Biochemist: The target is 8-oxo-dGTP diphosphatase from Desulfuromonadales, possibly just one domain of it: MACSNKPKREHLMQPLIVTAALLRKRNQVLITQRPADKPHGGMWELPGGKLDGNESPQQALQRELREELGIEVAVEAVFDVVYHRYDWGAVLILVYECRWLGGKLQHLEVDDHRWIYPQDHSRYDILPADRPLFEQLSISPECSGSITGG

The starting design is a 91-residue minibinder: MLSLKEIIKGLARLLEKFSEEDPEFSKLMAKLIAALIKAYESAKDKDDKIKLYKKRLEEVGFGKVKKEVVKILRKNPKARKYAELIEKIPQ

In silico complex, binder last:
């Protein structure tokens, strides 16, 4: 039984456009756990979210990281763009390299966080849209750290 | 007068419309969007940004990805008009 009910396709459909942060700590990348009571709850992802109003992707990403984690970041170059279709719709993810500027990481709108080596991504239930990114990162010989102390 | 956000939205609509017809199309369109963002953002605050923008597009291989996207779009009669629009970027 396929969901073939698409009677309202008179207009062009647009994927949901979201931003995501690639925050690095030496060879590790930050992932966050979605709240258990949300869609895909308990799964892991790069932090980020949808653009609001007239925000740039950079503004949206800085806002989302404050709201979710209480941290300040500089948003640098786009790293990748990922398209994925879920049953409920499609997403286009704009993935940006980010540099941590300050703040103390808190779980404000996430259930948990991890710093992981990309090659360990299979140990986590990562959202399908994010998985190809981690496969790409795991074969990259270069992971520059953003940690200045330690 | 199109902002980067409006350009991304337009390309995203095109991606969604034809994504199921060729499995490579969504990957190529995503690469095209990434190249445009990289070039635009690296050049936006520079004195000669139009010239620098075009140079950055060449450096990130935009032309090769564009050719592949156009090739796929031309195979579909319903998509050919979009192939002509894509081919003109950035001219």
């Amino acid at each position: 039984m396929a969901c073939s009910n698409k009677p309202k396709r008179e207009h062009l459909m647009q994927p949901l456009i979201v931003t995501a942060a690639l925050l690095r700590k030496r060879n590790q990348v930050l992932i966050t756990q979605r709240p258990a009571d949300k869609p895909h709850g308990g799964m892991w992802e790069l932090p980020g979210g949808k653009l609001d109003g007239n925000e740039s992707p950079q503004q949206a990403l800085q806002r989302e990281l404050r709201e979710e984690l209480g941290i300040e970041v500089a948003v640098e170059a786009v790293f990748d763009v990922v398209y994925h279709r879920y049953d409920w719709g499609a997403v286009l993810i704009l993935v940006y390299e980010c540099r941590w500027l300050g703040g103390k990481l808190q779980h404000l709108e996430v259930d948990d966080h991890r710093w992981i080596y990309p090659q360990d991504h299979s140990r986590y239930d990562i959202l399908p849209a994010d998985r190809p990114l981690f496969e790409q990162l795991s074969i990259s010989p270069e992971c520059s750290g953003s940690i200045t102390g330690g | 007068m199109l902002s980067l956000k409006e350009i991304i939205k337009g390309l995203a609509r095109l991606l969604e419309k034809f994504s199921e017809e060729d499995p490579e199309f969504s990957k190529l369109m995503a690469k095209l969007i990434a190249a445009l963002i990289k070039a635009y953002e690296s050049a936006k605050d520079k004195d000669d940004k139009i010239k620098l923008y075009k140079k950055r597009l060449e450096e990130v291989g935009f032309g090769k990805v564009k050719k592949e996207v156009v090739k796929i779009l031309r195979k579909n009669p319903k998509a050919r008009k979009y192939a002509e629009l894509i081919e003109k970027i950035p001219q």

How does it sit?

Structural biologist: Its first two helices lie against the target's strands and nearby loops. Helix 1 meets target Gln14, Pro15, Tyr83 and Arg85, while helix 2 covers target Val78, Val81, Leu92 and Tyr96. All structures and binding effects here are computed estimates, untested by experiment.

Biochemist: In the first trial, does mutating binder glutamate 41 to leucine help or hurt?

Structural biologist: It hurts predicted binding badly. Glu41, on helix 2, hydrogen-bonds to target Gln58 and Tyr96 and rests against that tyrosine. Leucine cannot make those bonds, which may be why the variant has no reliable placement.

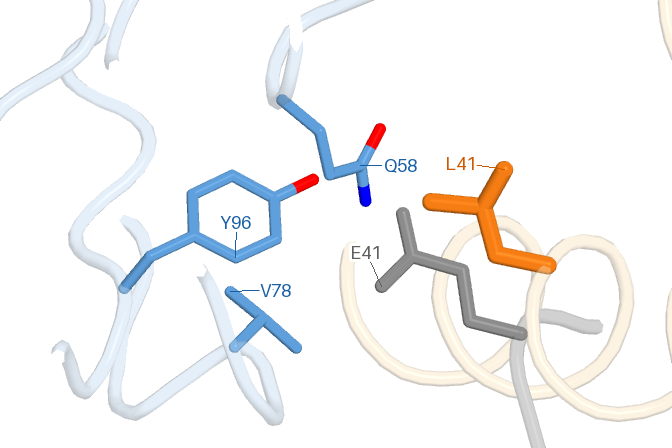
Glutamate 41 to leucine, overlaid on the earlier pose near target Gln58 and Tyr96, with the old side chain gray, the new orange and target residues blue. Throughout, dashed lines are the polar contacts of just the one model drawn; the discussion ignores those that don't recur across predictions.

Biochemist: Does alanine 34 to threonine improve the fit?

Structural biologist: No, predicted binding worsens sharply, and the docking becomes uncertain. Ala34, on helix 2, sits against target Val81. Threonine branches close to the backbone, so it may crowd that spot or strain the helix.

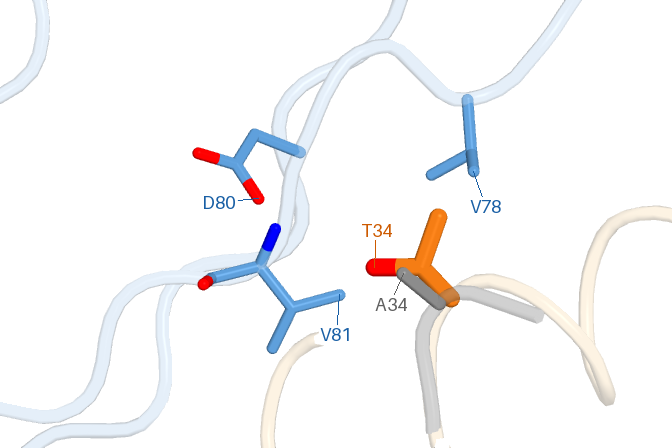
Alanine 34 to threonine, with target Val78, Asp80 and Val81.

Biochemist: Is the alanine 12 to glycine variant predicted to bind more strongly?

Structural biologist: Yes, and it becomes the parent, the design that mutations now build on. Ala12, on helix 1, presses on target Pro15, which glycine only grazes. Binder Glu16 gains contact with target Gln14, and its backbone hydrogen-bonds to target Arg85. Removing the methyl group may let the helix settle closer.

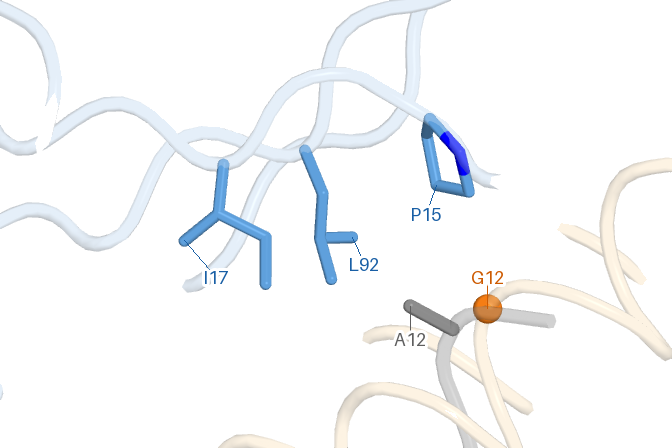
Alanine 12 to glycine, with target Pro15, Ile17 and Leu92.

Biochemist: How does arginine 13 to asparagine look?

Structural biologist: Poor; predicted binding declines, so the parent stays. Arg13, on helix 1, lies against target Gln14. Asparagine seems too short, merely brushing that loop, and a new contact between binder Lys17 and target Met13 does not appear to compensate.

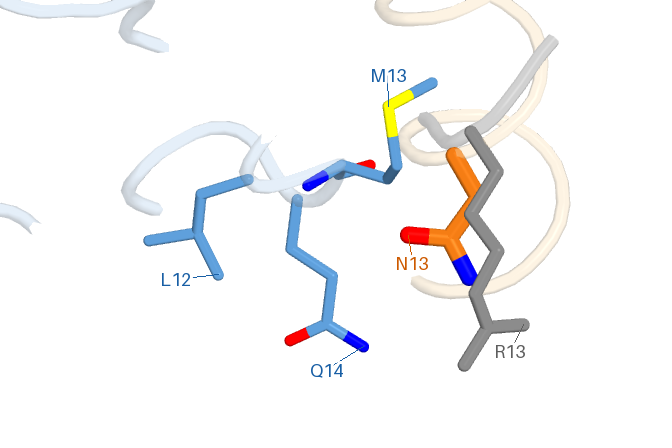
Arginine 13 to asparagine, with target Leu12, Met13 and Gln14.

Biochemist: Would you class glutamate 16 to tyrosine as affinity-enhancing, affinity-reducing or neutral?

Structural biologist: Affinity-enhancing in the prediction, and it is carried forward. This helix 1 position gives up a salt bridge with target Arg85, but tyrosine packs against that arginine, keeps the backbone bond to it, and still touches target Met13 and Gln14. It also hydrogen-bonds to the backbone of target Leu12. A ring with a polar tip seems to suit this loop, even though binder Arg13 and Ser26 lose contacts.

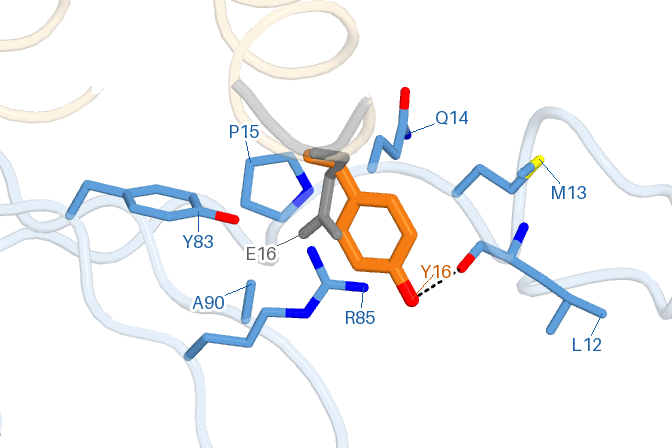
Glutamate 16 to tyrosine, with target Leu12, Met13, Gln14 and Arg85.

Biochemist: Does tyrosine 16 to tryptophan, together with lysine 44 to arginine, weaken the interaction?

Structural biologist: Yes, the predicted interaction is much weaker, and neither is kept. Tryptophan reaches target Gly89 and Ala90 but loses Gln14 and the bond to Leu12. On helix 2, Lys44 has no lasting target contact, and arginine only skims target Gln58. The lost hydroxyl is a plausible cause, but the mutations are not separated.

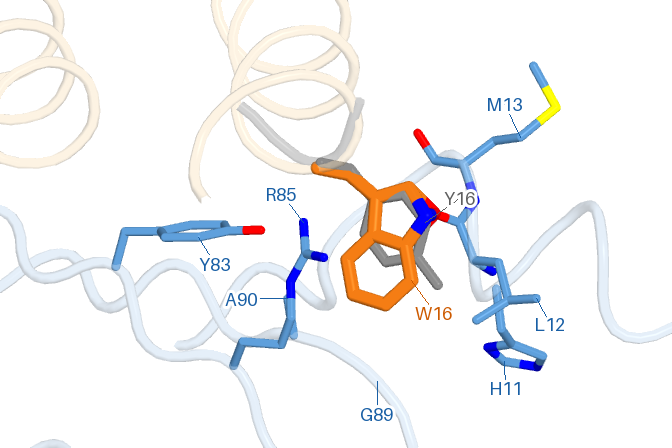
Tyrosine 16 to tryptophan, with target Leu12, Met13, Arg85, Gly89 and Ala90.

Biochemist: Do lysine 5 to glutamine, alanine 30 to glutamine and alanine 34 to lysine together help or hurt?

Structural biologist: They help predicted binding, and all enter the parent. On helix 1, position 5 trades a backbone bond with target Gly53 for a faint touch on Pro57. On helix 2, both alanines touch only target Val81. Gln30 adds target Val82 and Tyr83, hydrogen-bonding to the latter's backbone, while Lys34 adds target Asp80 and bonds to the backbone of Phe79. Long polar side chains may suit this strand's available backbone groups, though no single mutation can take the credit.

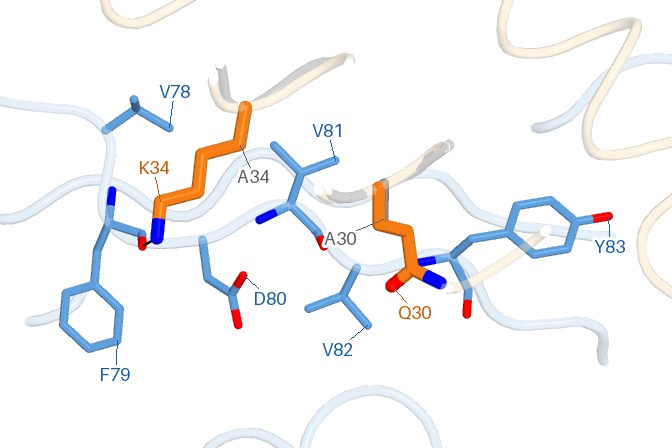
Alanine 34 to lysine and alanine 30 to glutamine, with target Val78 through Tyr83.

Biochemist: Is complementarity improved by combining isoleucine 8 to methionine, leucine 15 to lysine and glutamate 41 to glutamine?

Structural biologist: No, predicted binding is far worse, with no dependable pose. In the parent's helix 1, Ile8 lightly touches target Ile17 and Leu92, and Leu15 rests on target Tyr83. Lysine puts a charge into that hydrophobic contact, and glutamine removes the charge facing target Gln58 and Tyr96. Any of the mutations could be responsible.

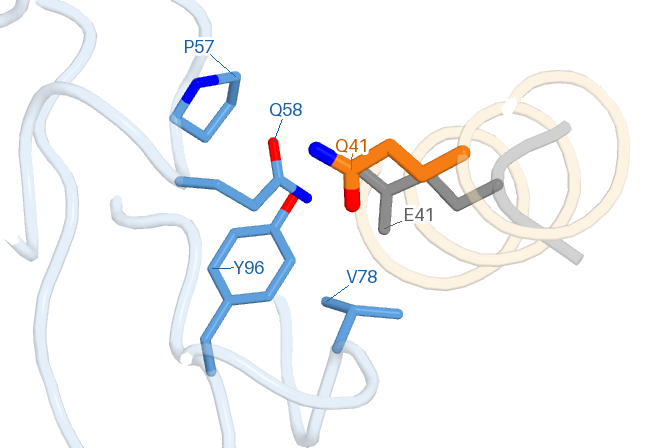
Glutamate 41 to glutamine, overlaid on the earlier pose near target Gln58 and Tyr96.

Biochemist: With glycine 10 to phenylalanine and leucine 11 to glycine, is binding predicted to be stronger?

Structural biologist: Yes, it appears stronger, and this is the new parent. Neither helix 1 position holds a steady target contact before or after. Elsewhere, binder Leu4 now meets target Pro57 and binder Ile8 packs against target Ile17 and Leu94, while binder Arg13, Ile33 and Ile37 each lose a contact. The pair may act indirectly by reseating the helix.

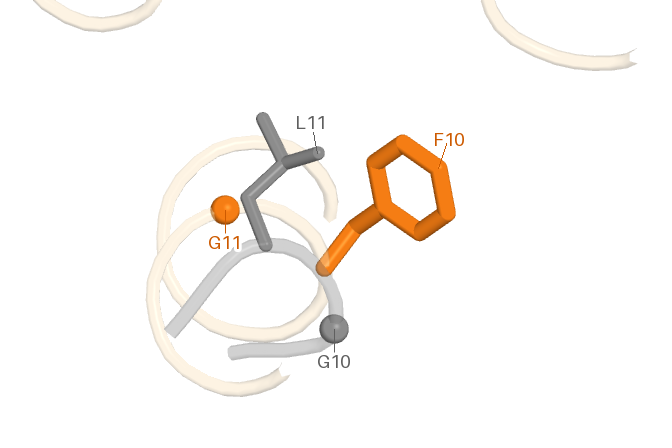
Glycine 10 to phenylalanine and leucine 11 to glycine, with no target residue near enough to draw.

Biochemist: How does aspartate 22 to asparagine look for binding?

Structural biologist: Very poor; predicted binding drops steeply. Neither residue engages the target from this loop between helices 1 and 2, yet the binder shifts and its Tyr16 loses target Pro15. Perhaps aspartate helps hold the loop's shape.

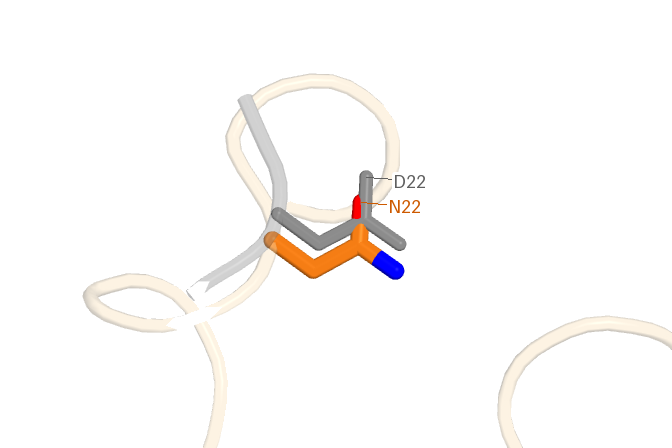
Aspartate 22 to asparagine, with no target residue within drawing range.

Biochemist: How would you classify lysine 66 to glutamine?

Structural biologist: Strongly affinity-reducing, as modelled. The position is on helix 4, where neither side chain has a stable target contact, so the contacts do not explain the result.

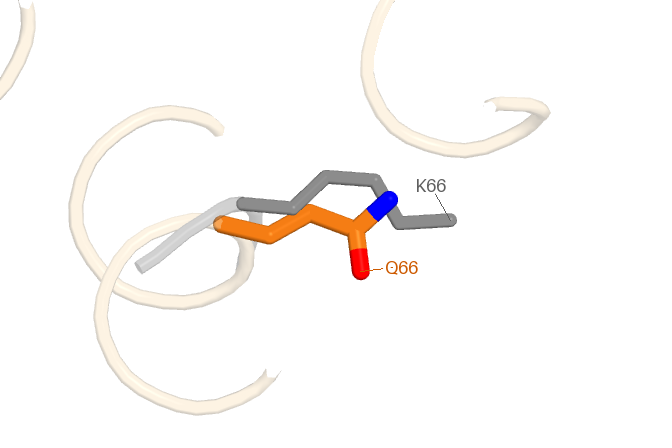
Lysine 66 to glutamine, with no target residue close enough to show.

Biochemist: Does glycine 12 to alanine, paired with glutamate 41 to methionine, weaken the interaction?

Structural biologist: Yes, the predicted loss is large. Alanine again presses on target Pro15, where glycine sits lightly. Methionine touches target Gln58 but loses both hydrogen bonds and the packing on Tyr96. Earlier trials make both mutations suspect, and the parent stays.

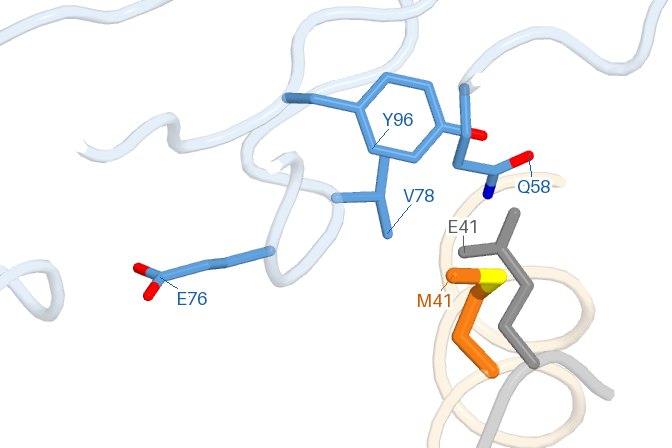
Glutamate 41 to methionine, with target Gln58, Glu76, Val78 and Tyr96.

Biochemist: Does glutamine 30 to tyrosine help or hurt?

Structural biologist: It hurts predicted binding severely, leaving no trustworthy pose. Gln30 lies along target Val82 and Tyr83 and bonds to the Tyr83 backbone. A rigid ring may be too bulky to do the same.

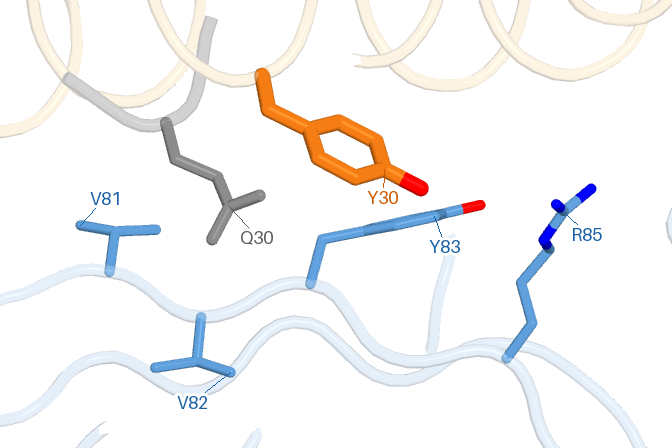
Glutamine 30 to tyrosine, with target Val81, Val82, Tyr83 and Arg85.

Biochemist: Does glutamine 30 to arginine improve complementarity?

Structural biologist: No, predicted binding is about the same, so glutamine stays. Arginine covers target Val81 through Tyr83 and bonds to the backbone of Val81 instead of Tyr83, while binder Lys34 loses target Asp80. Another flexible hydrogen-bond donor seems able to stand in.

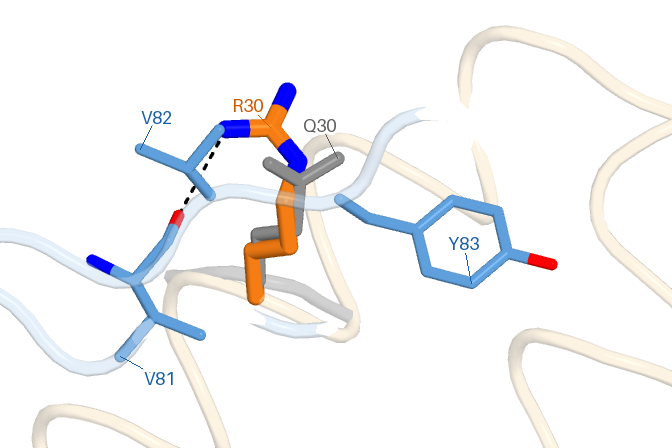
Glutamine 30 to arginine, with target Val81, Val82 and Tyr83.

Biochemist: Is the glutamine 30 to leucine variant expected to bind more strongly?

Structural biologist: No, it is predicted to bind more weakly. Leucine touches target Val81 and Tyr83 but cannot bond to the strand's backbone, and binder Ser19 loses its contact with Tyr83. Packing alone seems insufficient to replace glutamine.

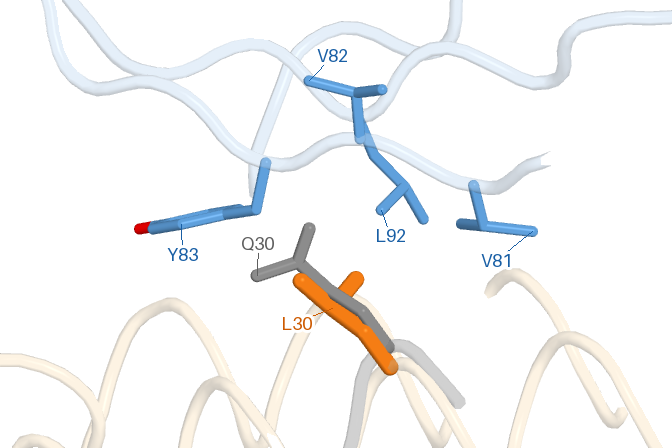
Glutamine 30 to leucine, with target Val81, Val82, Tyr83 and Leu92.

Biochemist: How does glutamate 41 to threonine look?

Structural biologist: Very poor for predicted binding, although binder Ile8 gains target Pro57. Threonine hardly reaches target Gln58 and loses Tyr96 altogether. It is polar, but probably too short to make glutamate's bonds.

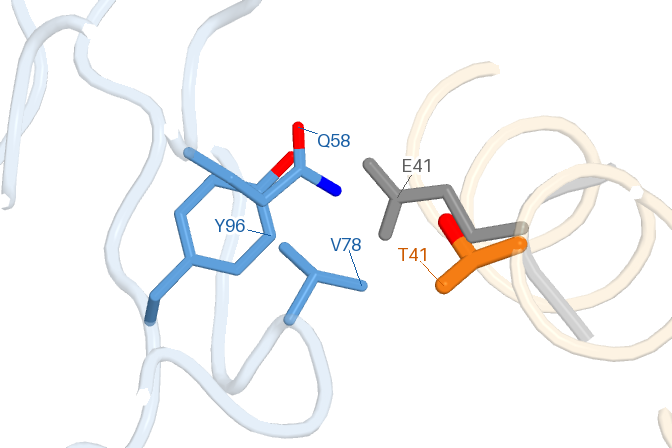
Glutamate 41 to threonine, with target Gln58, Val78 and Tyr96.

Biochemist: How would you class glutamate 41 to methionine with lysine 44 to glutamate?

Structural biologist: Affinity-reducing in the prediction. Methionine again only packs against target Gln58, and position 44 has no steady target contact either way. Binder Gln5 gains a bond to the backbone of target Glu55. Losing the Glu41 hydrogen bonds is the likeliest cause, though this trial does not isolate it.

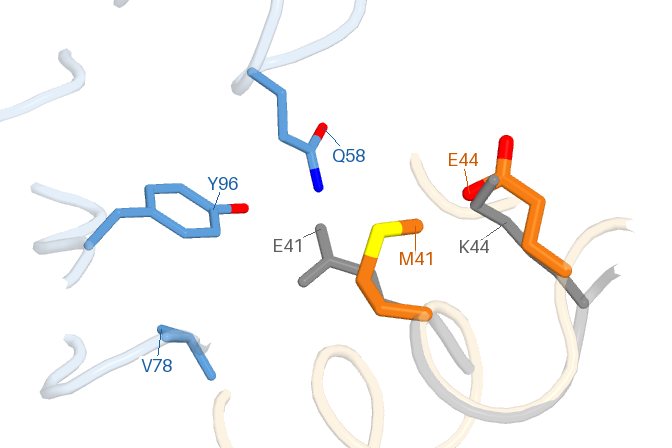
Glutamate 41 to methionine and lysine 44 to glutamate, with target Gln58, Val78 and Tyr96.

Biochemist: Which design is best overall?

Structural biologist: The parent from the ninth trial, carrying Gln5, Phe10, Gly11, Gly12, Tyr16, Gln30 and Lys34. Its interface is confidently modelled, and its predicted binding is far better than the start's.

Its sequence is: MLSLQEIIKFGGRLLYKFSEEDPEFSKLMQKLIKALIKAYESAKDKDDKIKLYKKRLEEVGFGKVKKEVVKILRKNPKARKYAELIEKIPQ

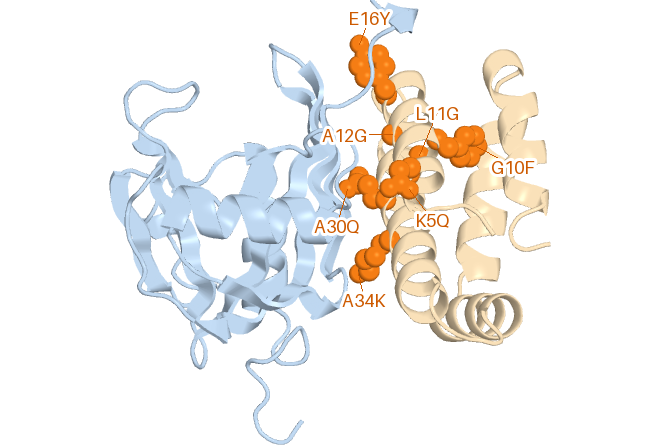
The final complex, with the target pale blue, the binder pale orange and side chains that differ from the start as orange spheres.

Biochemist: What does this target want from a binder?

Structural biologist: The predictions favor hydrophobic packing flanked by well-placed hydrogen bonds. On helix 1, Leu4 meets target Pro57, Ile8 meets target Ile17 and Leu94, and Leu15 meets target Tyr83. Glycine is preferred at 12, and tyrosine at 16, between the target's Met13 loop and Arg85.

On helix 2, Ile33 covers target Val81, while Ile37 and Lys38 cover target Val78. Position 30 favors a flexible donor to the strand's backbone, glutamine or arginine, and Lys34 makes a similar bond. Position 41 favors glutamate for target Gln58 and Tyr96, as every variant replacing it fares worse.

The predictions argue against asparagine at 13, tyrosine or leucine at 30, and threonine at 34. They also favor keeping Asp22 and Lys66, even though neither holds a steady contact with the target.